The target, a DUF4177 domain-containing protein from Brevibacillus: MEKAIVFYKTRGKDQDEINQRQQTINEFISKKGWQLSKVVHDLEEFNGELLSGDYQYSVLYNTTDIRDFMERTHVYIINIRQGMKIYSAFLNMDITPAHLRKKFGVKLSTNNEDQRKN

The starting binder, a nanobody numbered sequentially along its chain: QVQLVESGGGLVQAGGSLRLSCAASGFISDDGVMRWYRQAPGKEREWVAAILLDSGSTYYADSVKGRFTISRDNAKNTVYLQMNSLKPEDTAVYYCNVLQYGGGTPNKNYWGQGTQVTVSA

Co-folded model of the target and the binder:
Amino acid sequence: MEKAIVFYKTRGKDQDEINQRQQTINEFISKKGWQLSKVVHDLEEFNGELLSGDYQYSVLYNTTDIRDFMERTHVYIINIRQGMKIYSAFLNMDITPAHLRKKFGVKLSTNNEDQRKN
Amino acid sequence: QVQLVESGGGLVQAGGSLRLSCAASGFISDDGVMRWYRQAPGKEREWVAAILLDSGSTYYADSVKGRFTISRDNAKNTVYLQMNSLKPEDTAVYYCNVLQYGGGTPNKNYWGQGTQVTVSA
């Protein structure tokens, strides 16, 4: 079972907001069939865990959990170079910027060939 | 090819310190990652620490944060793990790893043979 690591900020949120975010993430990960391996609320800790090589997916609640452009770009690049994909549970989609994936990505197969076979 | 040789393991009492070294031979790109992992008997290998070669940024697993320090010699392809305040649960074989990013080929992982660290009560 492929492992997911979760990041979202809790500072400034009440317990109902926190519970809603966690439930949204749990439902997203359950629908994907992944293992929720760890939930992290500190960005430095998140970056370290990304470098461990222990996970296949990152899940944020939303892109706004990392508001600073440079911090968010750093997270994207680490994910991509580790061969991971990063998702937003709120948006229900892969949020990896295409230009960063092209520049730093691990080459596996092309999506165009996979789509043509469908 | 990259070859890695760990050294500095041994037997130490709880509360003690050890310094592990990882000497790398061969080419490592400026943007690679050097990492330490450990594996205790009957357990899965776990990540301990990482250093980014381009920036020198360091990261640690929660279980070792504040006690272990990863560092790099500026003039050498050598990475260190300073382990302080050692506990019996730190007993493991410690492995050095280099992650070399591919620029159109798969990433490559190079592993050393490991060095034993034993922390007695």
């Amino acid at each position: 079972m492929e492992k997911a690591i979760v990041f979202y900020k809790t500072r400034g949120k009440d317990q109902d907001e926190i519970n809603q975010r966690q439930q949204t993430i749990n439902e997203f990960i359950s629908k994907k069939g992944w293992q929720l391996s760890k939930v992290v609320h500190d960005l430095e800790e998140f970056n370290g865990e990304l470098l461990s090589g222990d996970y296949q997916y990152s899940v944020l609640y939303n892109t706004t959990d990392i508001r600073d452009f440079m911090e968010r770009t750093h997270v994207y690049i680490i994910n991509i170079r580790q061969g991971m994909k990063i998702y937003s549970a709120f948006l229900n989609m892969d949020i990896t910027p295409a230009h960063l994936r092209k520049k730093f990505g691990v080459k596996l197969s092309t999506n165009n060939e996979d789509q043509r076979k469908n | 090819q990259v070859q890695l040789v760990e050294s500095g393991g041994g037997l130490v009492q709880a509360g003690g310190s050890l310094r592990l070294s990882c000497a790398a031979s061969g080419f490592i790109s400026d943007d690679g990652v050097m990492r330490w992992y450990r594996q205790a008997p009957g357990k899965e290998r776990e990540w301990v620490a990482a250093i980014l070669l381009d920036s020198g940024s360091t990261y640690y697993a929660d279980s070792v944060k504040g006690r272990f320090t990863i560092s790099r010699d500026n003039a050498k392809n050598t990475v260190y793990l300073q382990m302080n305040s050692l506990k019996p649960e730190d007993t493991a074989v410690y492995y050095c790893n280099v992650l070399q990013y591919g620029g159109g080929t798969p990433n490559k992982n190079y592993w050393g043979q490991g060095t034993q660290v034993t922390v007695s009560a």

The site was mostly helical, taking in the target's E44 to S52, H74, R81 and Q82, with a lysine-rich stretch around G105 nearby. Every structure and binding outcome here was computed, not measured.

We began with N107->S in CDR3, where the asparagine hydrogen-bonded to the backbone of target R81. The change made the nanobody bind far worse in the prediction. No reliable pose emerged; serine may have been too short to reach that backbone.

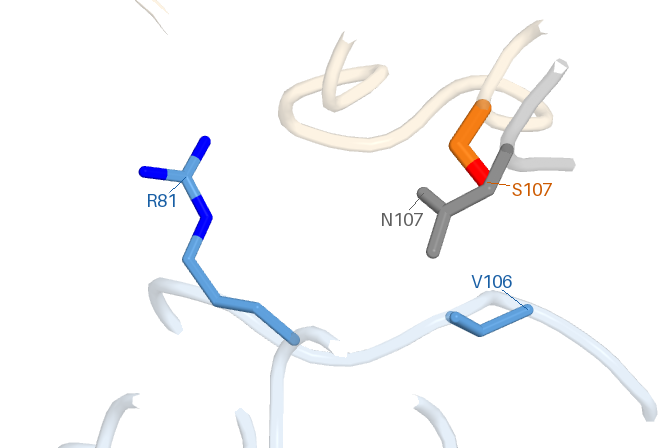
N107->S laid onto the earlier pose near target R81 and V106, with the old side chain gray, the new one orange and target residues blue. In every panel, a dashed line is a polar contact in that particular model; only those that persist from model to model count as bonds in the text.

The next step paired Y59->Q with N107->H. Y59, in CDR2, lay against target N47, G48 and L51 and hydrogen-bonded to H74, while N107 held the R81 backbone. The variant's predicted grip was much looser than before. Its placement was uncertain, and either the missing tyrosine ring or the replaced amide could have been responsible.

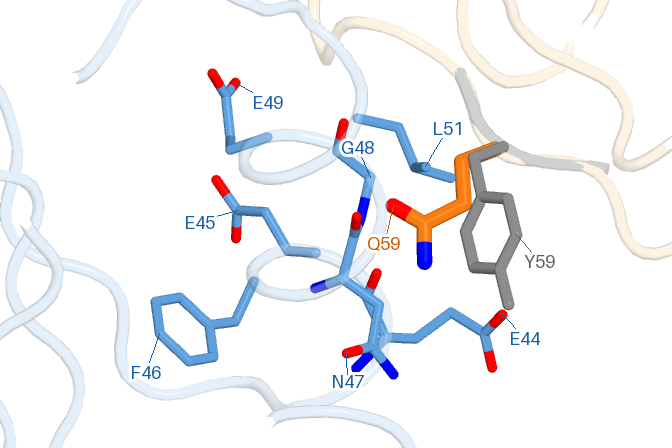
Y59->Q laid onto the earlier pose, beside target N47, G48 and L51.

Let's talk about Y101->W, at a CDR3 tyrosine that rested on target R81 and hydrogen-bonded to Q82. It helped predicted binding greatly, and this became the current lead. Tryptophan kept both contacts, and binder G104 gained a backbone-to-backbone hydrogen bond with target G105. The broader ring probably covered the arginine better and settled the loop.

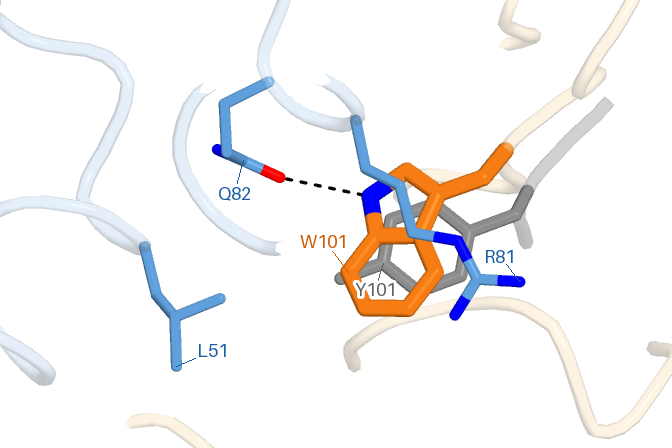
Y101->W with target L51, R81 and Q82.

Next door, G102->K replaced a binder glycine with no steady target contact. Modelled binding was far worse than that of the current lead. Lysine found no lasting partner either. Binder R35 gained a hydrogen bond to target Q82, but W101 lost its own, and binder D31 lost its salt bridge with target R81. Perhaps the loop needed glycine's flexibility.

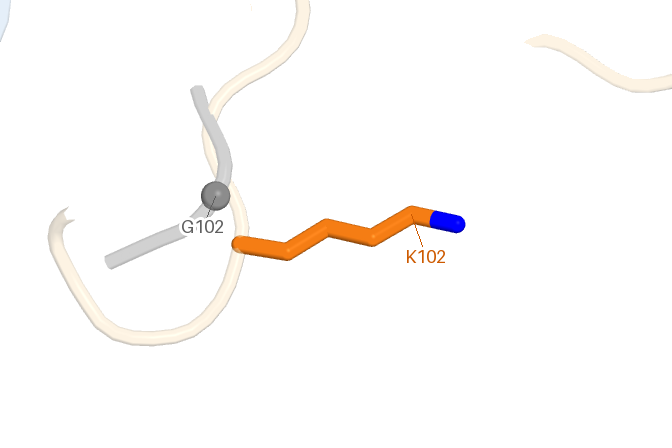
G102->K, with no target residue close enough to draw.

R35->I changed a CDR1 arginine that hydrogen-bonded to the backbone of target L51. With it in place, the binder was expected to bind much worse. The complex could not be modelled with confidence. Isoleucine's side chain cannot donate a hydrogen bond, which likely cost an anchor.

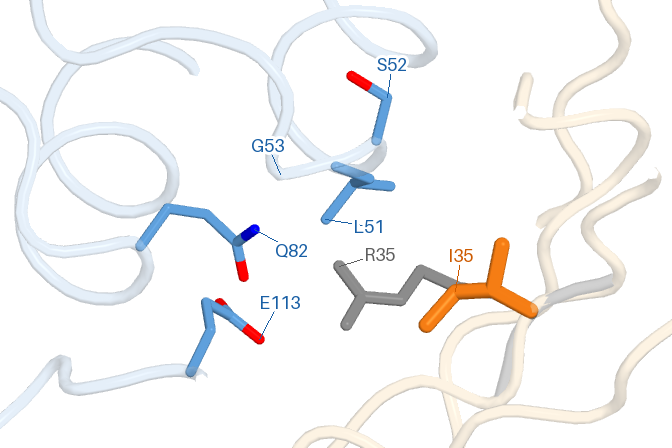
R35->I laid onto the earlier pose, near target L51, S52 and Q82.

Then came L52->I, S57->R and T58->Y in CDR2, with G103->I in CDR3. Binder L52 sat against target L51, S57 had no steady partner, T58 grazed target E44, and G103 brushed target K103, F104 and G105. Judged against the current lead, the computed hold was firmer, and all four changes were carried forward. R57 lay against target H74 and hydrogen-bonded to it, and binder Y59 recovered its own bond to that histidine. I52 still met target L51, while Y58 and I103 made little or no contact. The arginine's reach was an appealing explanation, but it was never tested alone.

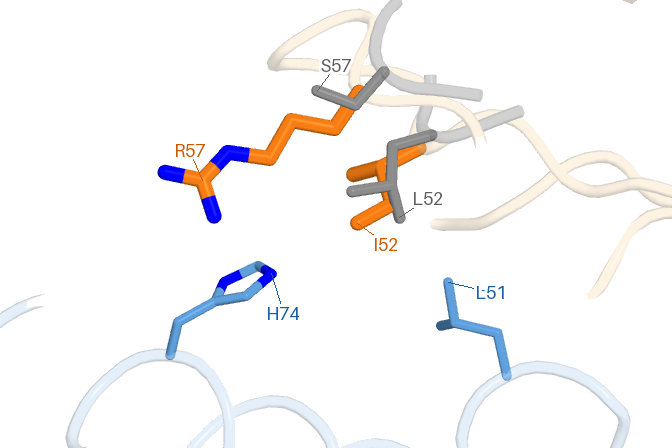
L52->I and S57->R with target L51 and H74.

The following step combined D31->N in CDR1 with G104->Y in CDR3. By now D31 only skimmed target R81, and G104 had its backbone bond to target G105. The pair made the nanobody bind better in the model, giving a new current lead. N31 hydrogen-bonded to R81, while Y104 bonded to the backbone of target K102 and covered G105 and V106. A flat ring can lie close against a glycine, so the tyrosine plausibly helped, though the credit could not be divided.

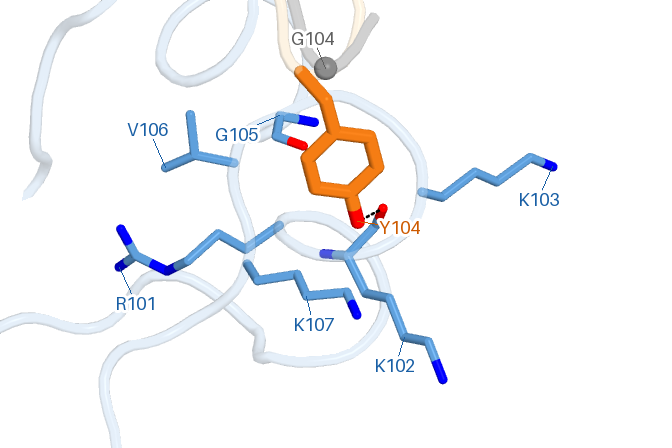
G104->Y beside target K102, G105 and V106.

R35->N, A50->L, I52->F and L99->Q arrived together. Binder R35 held the backbone of target L51, A50 and I52 nestled against that leucine, and L99 in CDR3 just reached target Q82. The predicted grip was far looser than before. No trustworthy pose remained. Larger side chains may have crowded L51 just as the arginine's bond was removed.

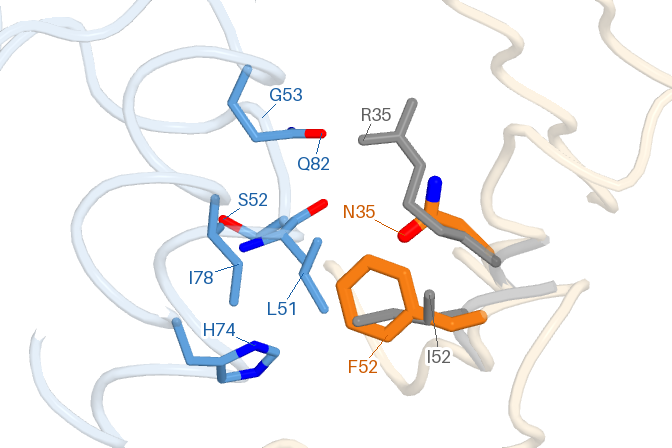
I52->F and R35->N laid onto the earlier pose, around target L51 and S52.

Consider G102->K with Y104->N. Binder G102 grazed target F104, and Y104 engaged target K102, G105 and V106. Together the changes hurt predicted binding. N104 made only a backbone bond to G105, the lysine merely brushed the target, and binder N31 lost its bond to R81, although I103 now leaned on target F104. Losing the ring may have mattered, but the lysine had already fared poorly alone.

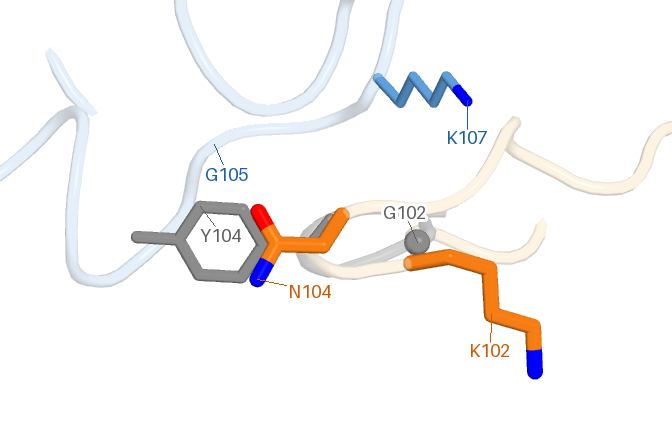
Y104->N and G102->K near target G105 and K107, with the old binder laid onto the new pose.

D54->R reversed the charge of a CDR2 aspartate that lightly touched target R81. Computed binding was much worse than that of the current lead. The new arginine had no steady contact, and binder Y104 lost its bond to target K102 and its packing on G105. Repulsion from R81 may have shifted the binder.

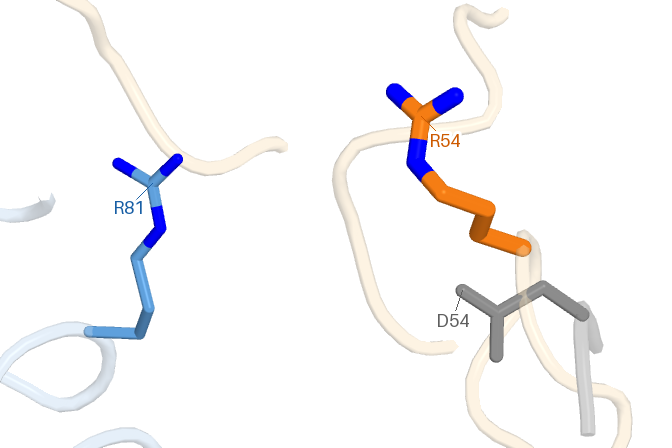
D54->R near target R81.

L99->I moved the branch point of a binder side chain that only just met target Q82. With that change, the binder was expected to bind far worse. Isoleucine still grazed Q82 and binder R35 gained contacts with target S52, but Y104 again let go of target K102 and G105. Leucine's shape probably helped position CDR3.

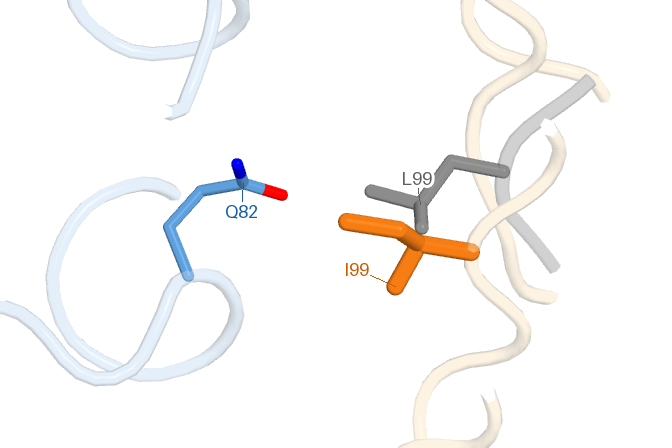
L99->I near target Q82.

D54->A trimmed the binder aspartate at the edge of target R81. Against the current lead, the modelled hold was looser. Alanine made no steady contact, and binder Y104 slipped off target G105. Since a neutral residue also cost something, the aspartate seemed useful in itself.

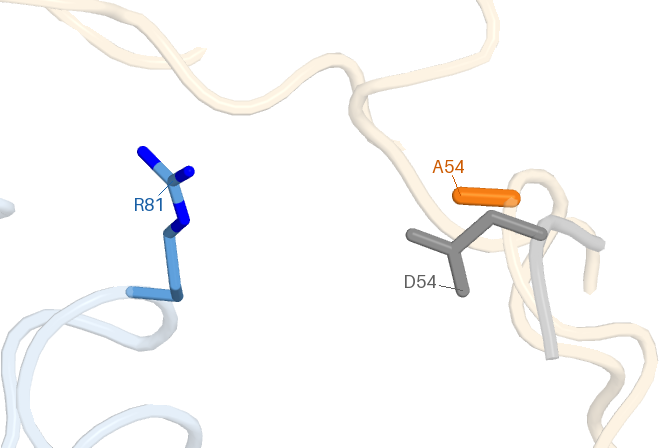
D54->A near target R81.

Another step brought V33->P, R57->T, L99->H and G102->K. Binder V33 in CDR1 skimmed target L51 and Q82, L99 skimmed Q82, and G102 skimmed target F104. R57 engaged target H74 and by now formed a salt bridge with E71. The set made predicted binding far worse. There was no dependable pose, and no single change could be blamed, though threonine lacks arginine's charge and reach.

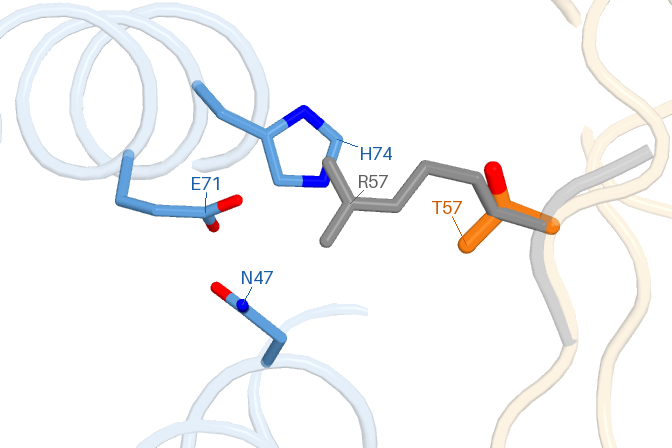
R57->T laid onto the earlier pose, near target N47, E71 and H74.

I52->L with D54->E altered the binder isoleucine resting on target L51 and the aspartate grazing R81. The predicted grip was looser than before. Leucine kept the L51 contact, glutamate found no steady partner, and binder Y104 lost its packing on target G105. That loss accompanied every replacement of D54, hinting that length mattered as well as charge, although the leucine may have contributed.

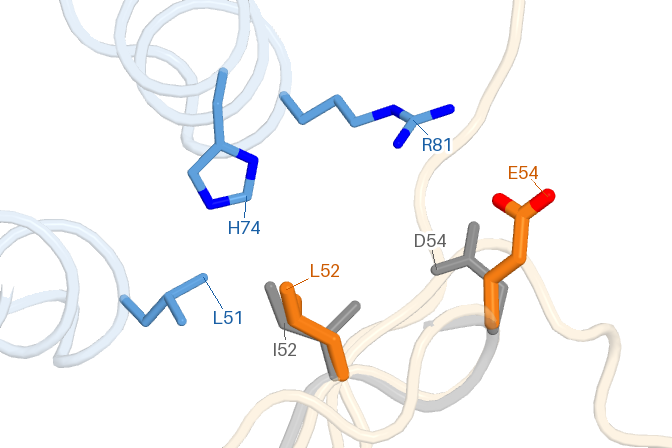
I52->L and D54->E with target L51, H74 and R81.

Now take R35->Y, at the binder arginine bonded to the backbone of target L51. It hurt computed binding badly. As with the other replacements here, the pose was uncertain. Tyrosine can donate a hydrogen bond, but its rigid ring presumably could not mimic a long, flexible, charged side chain.

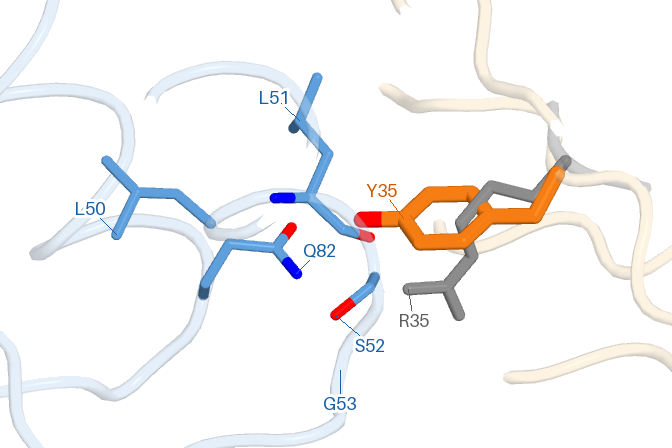
R35->Y laid onto the earlier pose, near target L51, S52 and Q82.

W101->E replaced the binder ring that lay on target R81 and bonded to Q82. Predicted binding was far worse than that of the current lead. No convincing pose formed. Although glutamate could in principle pair with arginine, this spot apparently called for the aromatic surface that tyrosine and tryptophan supplied.

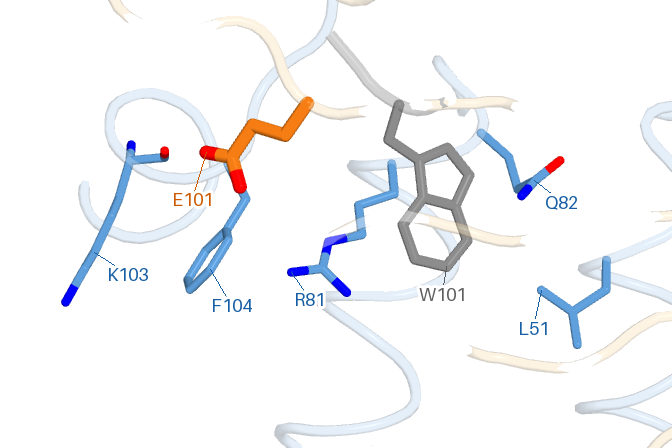
W101->E with target L51, R81 and Q82.

The best design overall carried D31->N, L52->I, S57->R, T58->Y, Y101->W, G103->I and G104->Y. It had a confidently modelled interface and was predicted to bind far better than the start.

Its sequence: QVQLVESGGGLVQAGGSLRLSCAASGFISDNGVMRWYRQAPGKEREWVAAIILDSGRYYYADSVKGRFTISRDNAKNTVYLQMNSLKPEDTAVYYCNVLQWGIYTPNKNYWGQGTQVTVSA

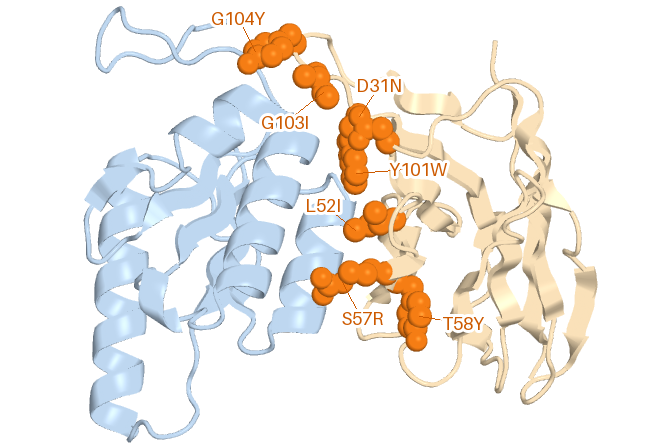
The whole final complex, target pale blue and binder pale orange, with side chains that differ from the start as orange spheres.

So what did this target want? The predictions favored a large aromatic at binder position 101, against target R81 and Q82, with R35 and N107 bonding to the target's backbone. Around target L51, they favored compact hydrophobic residues at binder 50 and 52 and tyrosine at 59. Arginine at binder 57 for target E71 and H74, asparagine at 31 for R81, and tyrosine at 104 for G105 and V106 belonged to favored combinations, without individual proof. Binder framework residues Y37 and W47 met target S52, and R45 paired with target D54, but none was varied.

The predictions argued against replacing binder R35 or N107, putting an acid at 101 or lysine at 102, and possibly adding bulk around target L51. They also favored leaving binder D54 and L99 alone: these hardly touched the target, yet changing either disturbed contacts elsewhere.